# Editing a minibinder against an archaeal adenylyltransferase

A tryptophan marks this site on the target, an archaeal nicotinamide-nucleotide adenylyltransferase. Near it lies a patch of proline, leucine and valine, bordered by asparagines, arginines and histidines. The binder is a helical miniprotein of 65 residues. Every structure and change in binding described here comes from computer prediction, and none has been measured in the lab.

Target sequence: MRGLYIGRFQPYHLGHQAVLKKIAQEVEEIVIVIGSAQESHTPENPFTGGERMEMIYAALSEIDLRECSIVTPLQDIQRNSVWVSHLRSMVPRFDVVYSNNPLVVQLMSDAGIEIRRSPMYQREQYSGTTIRKLMSENREWAGLVPASVAAFIREIGGLERLIAISKSDRD

Starting binder: MEERRKERAERRLRELVRSLAADERYGRNPSRILWRVLDDDDDGEFDAEAVFRVYREILGEDYLR

Modelled complex:
């Protein structure tokens, strides 16, 4: 059985990691879909799709899930009525979708695709919005992501990028 | 008490949808607004039924458009 899990991963964080560990207990393989893969260098989407792939692969290695996982970027489209077809054309085959996103749930239900609620883990603490806010304010954020992800973000100058983008967006 | 929280949350939701509709990056693509508002990474902020209703009311679209 192959499960599908979709997120933006801006950035990948420990909440995502906890969810993936739980999914791995239910399925043999996981297709990890990077949503809005074409977005980067904005306050809401600071990291490129390629950078997010690097984060995910590094984190998967930490938890020994790399060999059972396929990471696939997916660009946005403008019409939801064809979103499921778009998904199926761009990602490897999958049997079940894990999501709490109400739109994903509805679109899967409309298409007759099995949907399961993704496990939830301390969502107030582990959210992309919270982490990006901390980064933009130069406050402690590294403890909210896997160590390898924190190292990668620092290596690419990601903190400086987000701080600069946040100041420019005010203008 | 619980009803007041829902009323405040819906007010914030309406403000957000109107703001995104006015934003050049989102306003020409209503579907993009819906995905942004329902971002799973920030799970639990808005009630799904309210989101779909407000989306229809403000943007004149349903979730399939």
């Amino acid at each position: 059985m192959r499960g599908l899990y979709i997120g933006r991963f801006q950035p990948y964080h420990l909440g995502h990691q906890a969810v993936l560990k739980k999914i791995a207990q239910e399925v043999e393989e996981i297709v990890i879909v990077i949503g809005s893969a074409q977005e980067s260098h904005t306050p809401e989407n600071p990291f490129t799709g390629g950078e997010r792939m690097e984060m995910i692969y590094a984190a998967l290695s930490e938890i020994d899930l790399r060999e059972c996982s396929i990471v696939t970027p997916l660009q946005d489209i403008q019409r939801n009525s064809v979103w499921v077809s778009h998904l199926r054309s761009m990602v490897p085959r999958f049997d079940v979708v894990y999501s709490n996103n109400p739109l994903v749930v509805q679109l899967m239900s409309d298409a007759g695709i099995e949907i399961r609620r993704s496990p939830m883990y301390q969502r107030e603490q582990y959210s992309g919005t919270t982490i990006r806010k901390l980064m933009s304010e130069n406050r402690e954020w590294a403890g909210l992501v896997p160590a390898s992800v924190a190292a990668f973000i620092r290596e690419i100058g990601g903190l400086e990028r987000l701080i600069a983008i946040s100041k420019s967006d005010r203008d | 008490m619980e009803e007041r929280r829902k009323e405040r949350a819906e007010r914030r939701l309406r403000e957000l949808v109107r703001s995104l509709a006015a934003d050049e990056r989102y306003g020409r693509n209503p579907s993009r607004i819906l995905w942004r508002v329902l971002d799973d990474d920030d799970d639990g902020e808005f009630d799904a039924e309210a989101v779909f209703r407000v989306y229809r009311e403000i943007l004149g679209e349903d979730y399939l458009r």

Each variant is made from the current lead, meaning the best design so far, and is compared with it. The starting binder is the first lead.

## The hydrophobic patch

Would you expect Leu38→Met, in the binder's second helix, to loosen its hold on the target?

Yes, the predicted hold loosens. Like leucine, methionine rests against target Pro102 and Leu103 and keeps a backbone hydrogen bond to target Asn101. Farther away, binder Asn29 loses touch with target Gln78. The local contacts do not explain the drop, though a more flexible side chain may cost more to hold still.

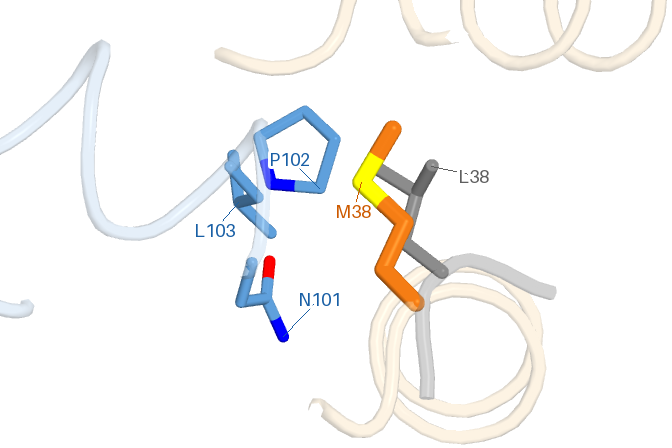
Binder Leu38→Met, with the old side chain in gray, the new one in orange, and target Asn101, Pro102 and Leu103 in blue. Throughout, dashed lines are the polar contacts of just the one model drawn; the text goes by what most predictions agree on, which may be fewer bonds.

Do the binder edits Leu38→Tyr and Phe52→Ser favour or disfavour binding?

They strongly disfavour it in the prediction. Both original residues cover target Pro102 and Leu103, Phe52 from the binder's third helix, and the variant cannot be placed reliably. Tyrosine may crowd the patch while serine leaves part of it bare, but their effects cannot be separated.

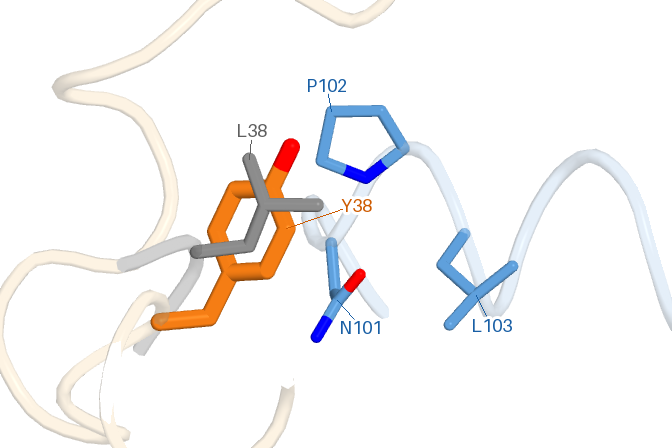
Binder Leu38→Tyr beside target Asn101, Pro102 and Leu103.

In which direction do the binder edits Ala48→Trp, Tyr63→Thr and Arg65→His shift affinity?

Downward; predicted affinity drops steeply, and no dependable complex emerges. In the current lead, Ala48 touches target Pro102, while Tyr63 lies across target Leu103, Gln106 and Leu107 and hydrogen-bonds to target Asp110. Threonine probably lacks that reach, and tryptophan may not fit. Any relief from removing Arg65's positive charge near target Arg79 appears insufficient.

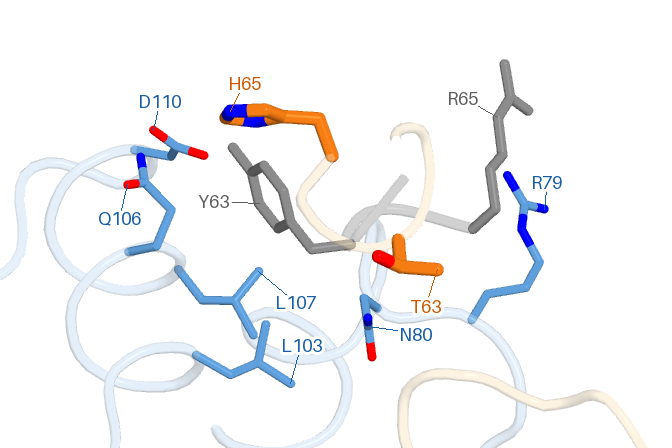
Binder Tyr63→Thr and Arg65→His with target Arg79, Asn80, Leu103, Gln106, Leu107 and Asp110.

## The aspartate loop and its surroundings

Would you expect Asp41→Pro and Ala48→Ile in the binder to loosen its hold?

Yes, the modelled hold becomes far weaker. Asp41, in the loop after the binder's second helix, hydrogen-bonds to target His16 and the backbone of target Gly128. A proline side chain can do neither, and isoleucine adds bulk beside target Pro102. Either edit could explain why the variant's placement is uncertain.

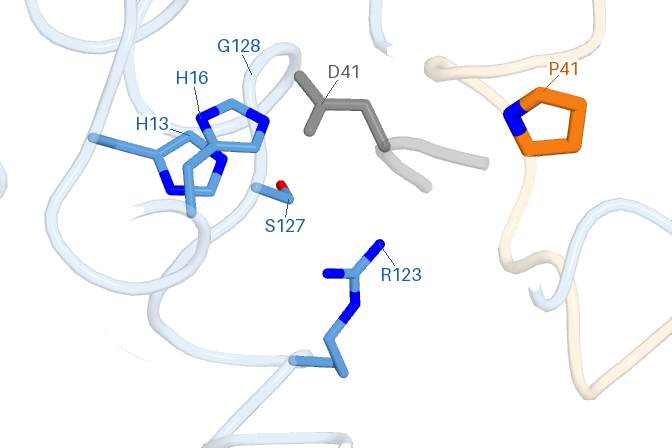
Binder Asp41→Pro, overlaid on the earlier pose, near target His13, His16, Ser127 and Gly128.

Does binder Asp40→Arg favour or disfavour binding?

It is predicted to disfavour binding heavily. Asp40 sits against target Asn101, with its backbone hydrogen-bonded to target Arg123. A long, positive side chain may be too large here, or be repelled by the target's nearby arginines. No trustworthy structure of the variant is available to distinguish these ideas.

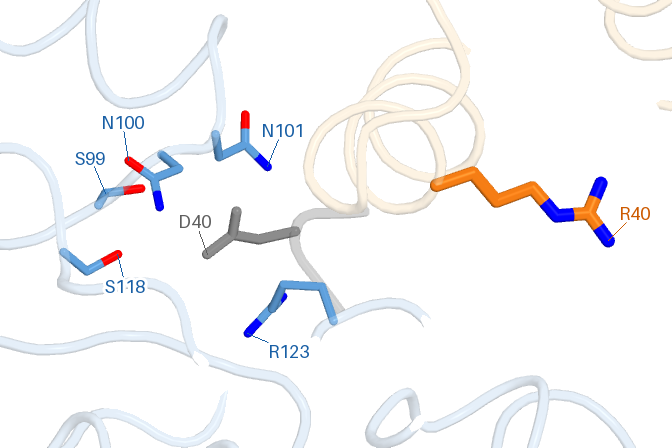
Binder Asp40→Arg, overlaid on the earlier pose, near target Asn100, Asn101 and Arg123.

Which way does binder Asn29→Thr move affinity?

Downward; computed affinity falls sharply, leaving no clear binding arrangement. Asn29 lies in the loop before the binder's second helix and leans on target Gln78. That modest contact hardly explains so large a loss. Asparagine often stabilises turns and helix starts, so the edit may disturb the binder's own shape.

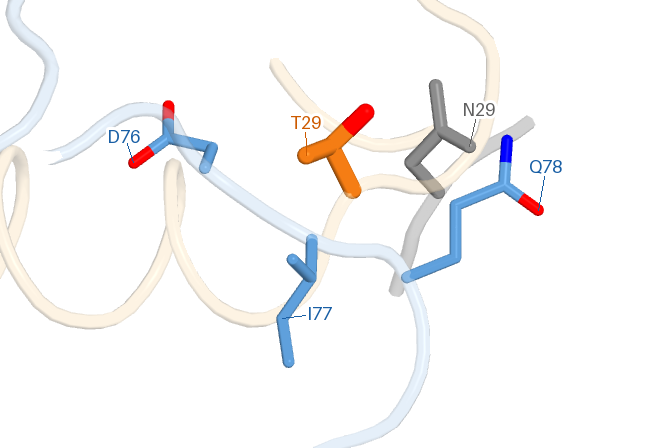
Binder Asn29→Thr beside target Asp76, Ile77 and Gln78.

Would you expect the binder edits Asp39→Phe, Ile58→Val and Leu64→Pro to loosen the hold?

Yes, the predicted hold loosens greatly, and the binder's position becomes doubtful. Phenylalanine cannot keep Asp39's salt bridge to target Arg8. Leu64 pairs its backbone with that of target Ser81, which proline, rigid and lacking an amide hydrogen, could disrupt. Ile58, in the third helix, has no lasting target contact. The loss cannot be assigned to any one edit.

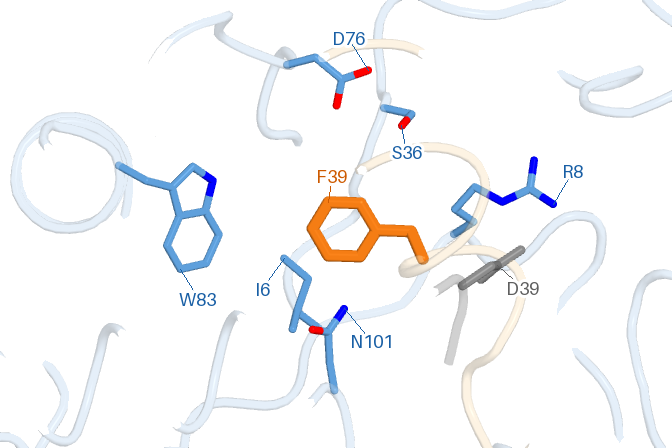
Binder Asp39→Phe among target Ile6, Arg8, Trp83 and Asn101.

Is binding favoured or disfavoured by binder Ala48→Phe?

It is strongly disfavoured in the model, which finds no convincing complex. Alanine's methyl group fits against target Pro102 from the third helix. Since this edit stands alone, it suggests there is little spare room, in keeping with the variants that carry tryptophan or isoleucine here.

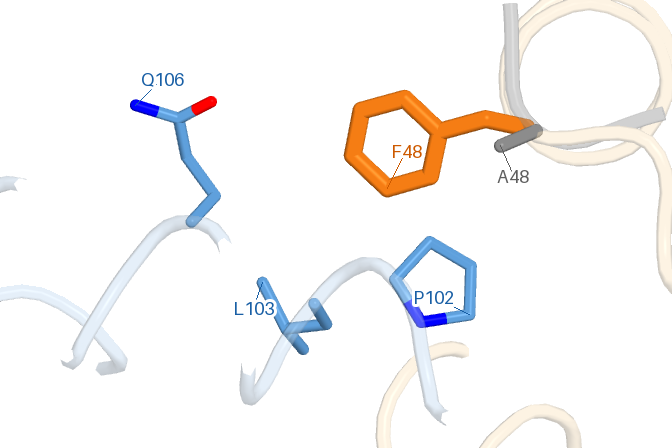
Binder Ala48→Phe beside target Pro102, Leu103 and Gln106.

In which direction do the binder edits Trp35→Ile and Asp42→Gln shift affinity?

Downward; affinity is expected to drop a long way, with the pose unresolved. From the second helix, Trp35 nestles against target Trp83, Leu103 and Val104 and hydrogen-bonds to target Asn80. Isoleucine offers less surface and no side-chain donor. Glutamine may also upset Asp42's hydrogen bonds to target Thr129, so both edits could contribute.

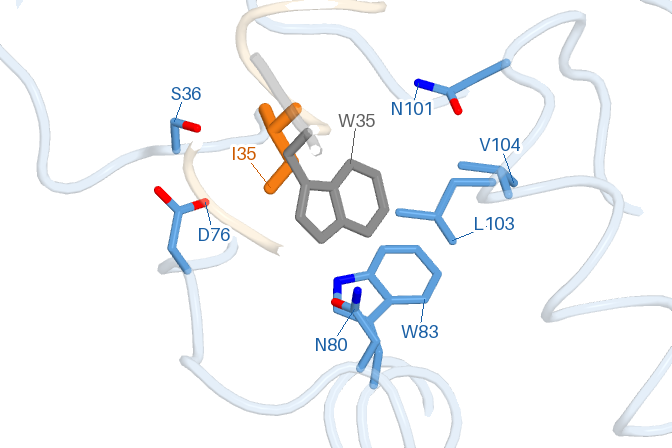
Binder Trp35→Ile, overlaid on the earlier pose, with target Asn80, Trp83, Leu103 and Val104.

Would you expect Asn29→Thr, Asp39→Ile and Phe52→Thr in the binder to weaken its grip?

Yes, the computed grip weakens severely, and no reliable placement remains. Isoleucine removes the charge that pairs with target Arg8, and Thr52 lacks the ring that covers target Pro102 and Leu103. However, Asn29→Thr causes a large predicted loss alone, so this variant says little about its companions.

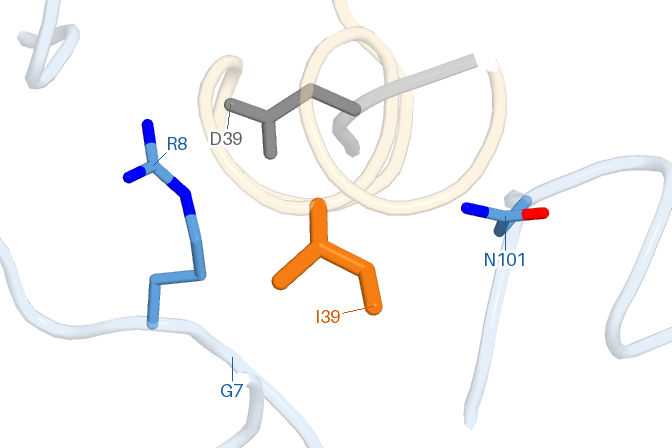
Binder Asp39→Ile near target Gly7, Arg8 and Asn101.

Does binder Gly44→Glu favour or disfavour binding?

It favours binding in the prediction, and this variant becomes the current lead. The loop glycine has no persistent target contact, and glutamate only grazes target Arg123. Nearby, binder Asp41 gains contact with target Ser127 and a backbone hydrogen bond to target Gly128, while the backbone of binder Asp42 bonds to target Arg123. Replacing a flexible glycine may steady the loop, and a negative charge plausibly suits the neighbouring arginine.

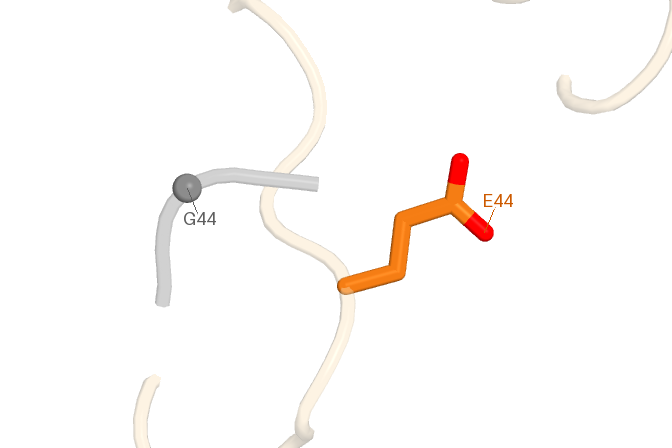
Binder Gly44→Glu, with the old binder overlaid on the new pose and no target residue close enough to draw.

Which way does binder Asp41→Val move affinity?

Downward; predicted affinity falls steeply, with no credible pose. In the current lead, Asp41 hydrogen-bonds to target His13 and Gly128 and touches target Ser127. Valine is similar in size, but its side chain accepts no hydrogen bonds. Together with the proline variant, this suggests that the position needs a polar acceptor.

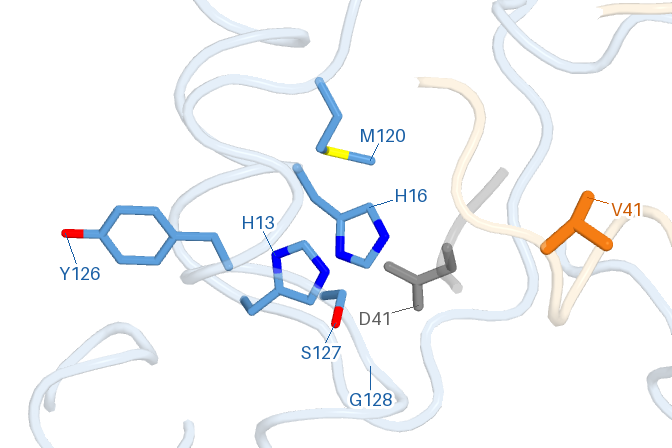
Binder Asp41→Val, overlaid on the earlier pose, near target His13, His16, Ser127 and Gly128.

Would you expect binder Asp40→Tyr to loosen the hold?

Yes, the modelled hold loosens greatly. Aspartate lies against target Asn100 and Asn101, whereas tyrosine reaches target Ile6, Gly7, Gly35 and Trp83, and the binder shifts. Backbone hydrogen bonds from binder position 40 to target Arg123 and from binder Leu38 to target Asn101 disappear. Binder Asp41 trades target His13 and Ser127 for His16. The ring seems to find room at the expense of the loop's fit.

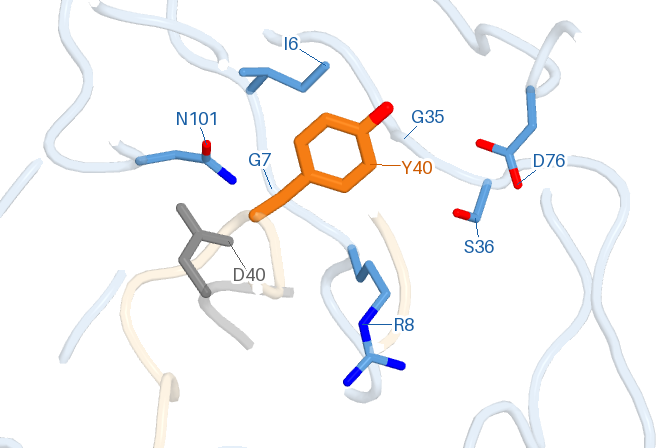
Binder Asp40→Tyr, with the old binder overlaid on the new pose, near target Ile6, Gly7, Gly35 and Asn101.

## The second helix and its neighbours

Do the binder edits Leu38→Ala and Glu61→Val favour or disfavour binding?

They are predicted to favour it, and both join the current lead. Alanine gives up target Leu103 but keeps its contact with target Pro102 and its backbone bond to target Asn101. Binder Asp42 gains salt bridges to target Arg8 and Arg132, and binder Phe52 reaches target Gln106, although binder Asp41 loses some contact with target Ser127 and Gly128.

A smaller residue at 38 may let its neighbours settle, which fits the methionine and tyrosine results. Binder position 61 makes no consistent target contact before or after, but an indirect contribution remains possible.

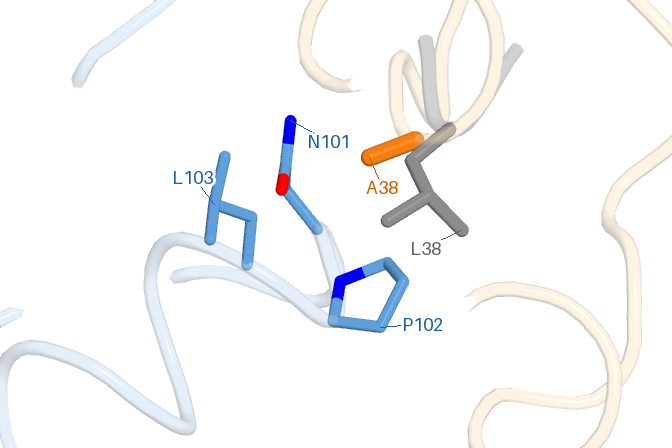
Binder Leu38→Ala beside target Asn101, Pro102 and Leu103.

In which direction does binder Trp35→Met shift affinity?

Downward; computed affinity drops sharply, and the complex becomes uncertain. In the current lead, Trp35 touches target Trp83, Leu103, Val104 and Leu107 while hydrogen-bonding to target Asn80. Methionine is also hydrophobic, so this lone edit points to a need for the broad ring, its hydrogen bond, or both.

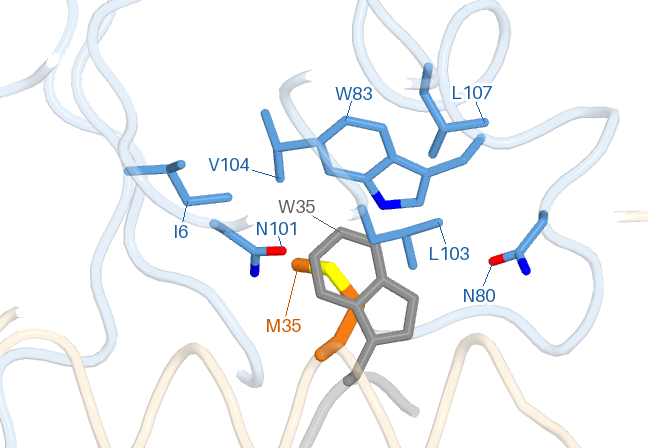
Binder Trp35→Met among target Asn80, Trp83, Leu103, Val104 and Leu107.

Would you expect Trp35→Leu and Asp40→Glu in the binder to loosen its hold?

Yes, the predicted hold is far looser, with no well-defined pose. Leucine, like methionine, lacks the ring and donor that face target Trp83 and Asn80, which may be explanation enough. Glutamate keeps its predecessor's charge but adds length beside target Asn100 and Asn101, and its own effect is unknown.

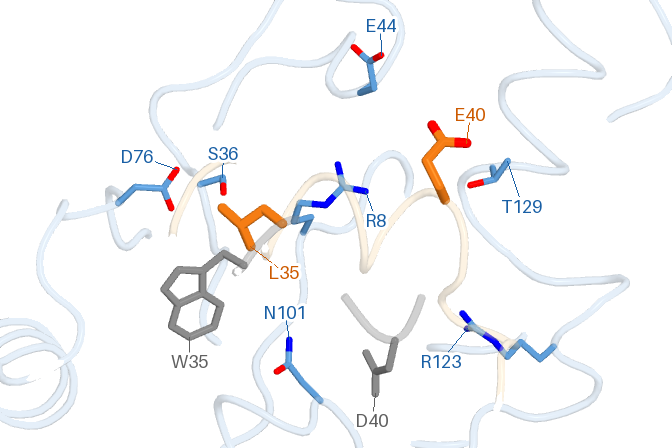
Binder Trp35→Leu and Asp40→Glu, overlaid on the earlier pose, with target Arg8, Asp76, Asn101 and Arg123.

Is binding favoured or disfavoured by the binder edits Ser31→Asn, Asp40→Pro and Asp42→Gly?

It is favoured in the model, and all three pass into the current lead. In the second helix, Asn31 keeps serine's hydrogen bond to target Asn80 and adds one to the backbone of target Gln78. Pro40 still meets target Asn100, Asn101 and Arg123, though without aspartate's bond to the Asn101 backbone. Gly42 exchanges salt bridges for backbone hydrogen bonds to target Arg123 and Thr129.

Binder Asp41 regains its lost contacts with target Ser127 and Gly128, while binder Arg32, Ala38 and Glu45 lose links to target Glu39, Asn101 and Arg123, respectively. Rigid proline and pliable glycine may together shape the loop better, but no edit can be credited alone.

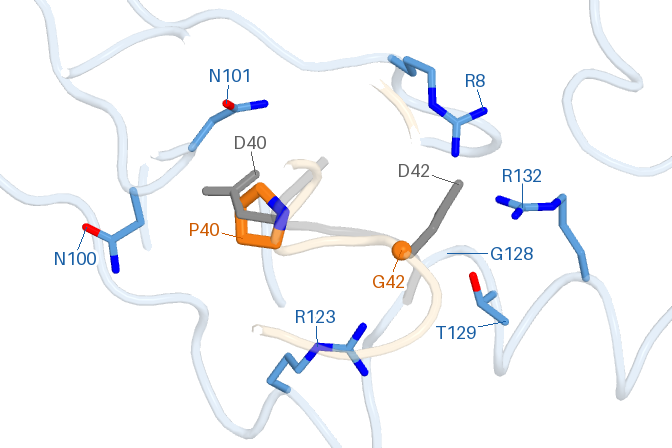
Binder Asp42→Gly and Asp40→Pro with target Arg8, Asn100, Asn101, Arg123, Thr129 and Arg132.

## The loop, tail and third helix

Which way do the binder edits Pro40→Asp and Leu64→Asp move affinity?

Downward; affinity is expected to drop. The restored Asp40 adds hydrogen bonds to the backbone of target Asn100 and Asn101, but Asp64 only brushes target Asn80 and Ser81, losing leucine's backbone pairing. Despite some gains elsewhere, binder Gly42 loses its bond to target Thr129, and binder Ala48 leaves target Pro102. A looser tail, a more flexible loop, or both may outweigh the new bonds.

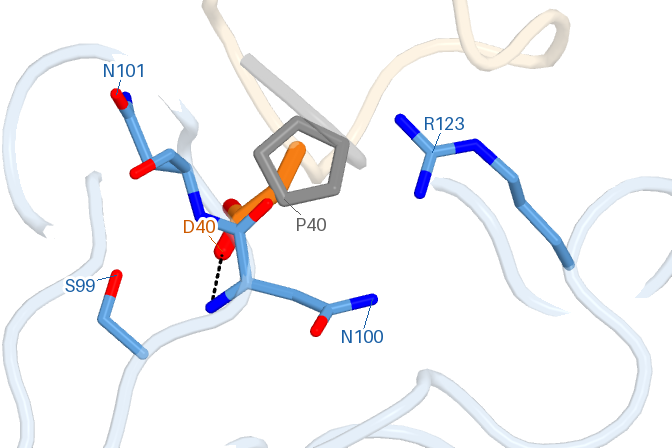
Binder Pro40→Asp near target Ser99, Asn100, Asn101 and Arg123.

Would you expect binder Phe52→His to loosen the hold?

Yes, the computed hold weakens greatly, and the binder cannot be positioned with confidence. Phe52 covers target Pro102, Leu103 and Gln106. Histidine keeps a ring but is smaller and more polar. As the serine and threonine variants also suggest, this position probably needs a broad nonpolar surface.

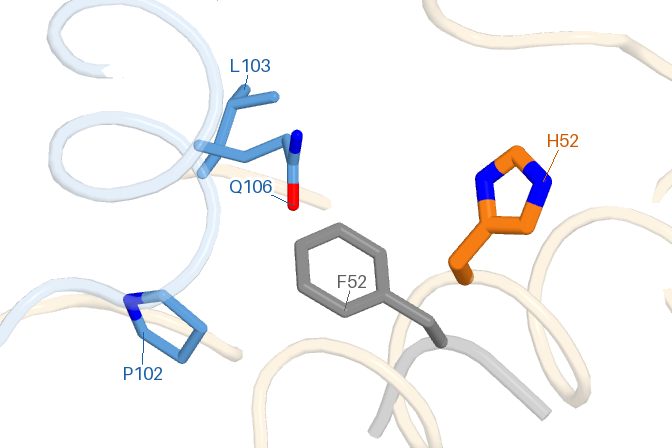
Binder Phe52→His beside target Pro102, Leu103 and Gln106.

## The whole interface

The best design overall carries Ser31→Asn, Leu38→Ala, Asp40→Pro, Asp42→Gly, Gly44→Glu and Glu61→Val. It is predicted to bind far better than the starting binder, with a confidently modelled interface.

Final binder: MEERRKERAERRLRELVRSLAADERYGRNPNRILWRVADPDGDEEFDAEAVFRVYREILGVDYLR

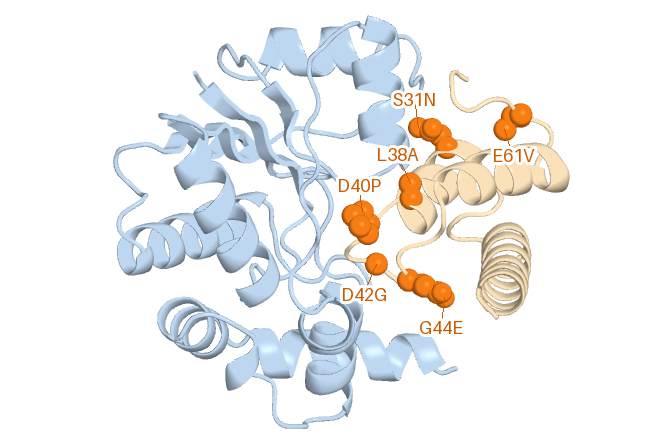
The final complex, with the target in pale blue, the binder in pale orange, and side chains that differ from the start as orange spheres.

What does this target want from a binder?

The predictions favour large aromatic side chains over the target's hydrophobic patch. Binder Trp35 and Phe52 have the clearest support, since each is tested alone. Binder Tyr63 extends that cover and reaches target Asp110, though it is only edited alongside others. Beside target Pro102, small residues appear to suit binder positions 38 and 48.

In the binder's loop, the predictions favour Asp41 facing target His13 and Gly128, glutamate at 44 and, less certainly, Asp39 paired with target Arg8. Binder Pro40 and Gly42 are favoured as a set with Asn31. At the edges, the predictions support keeping binder Asn29 by target Gln78, and probably Leu64 by target Ser81.

They argue against bulky side chains at binder positions 40 and 48, nonpolar ones at 41, polar ones at 52, and aliphatic substitutes for Trp35.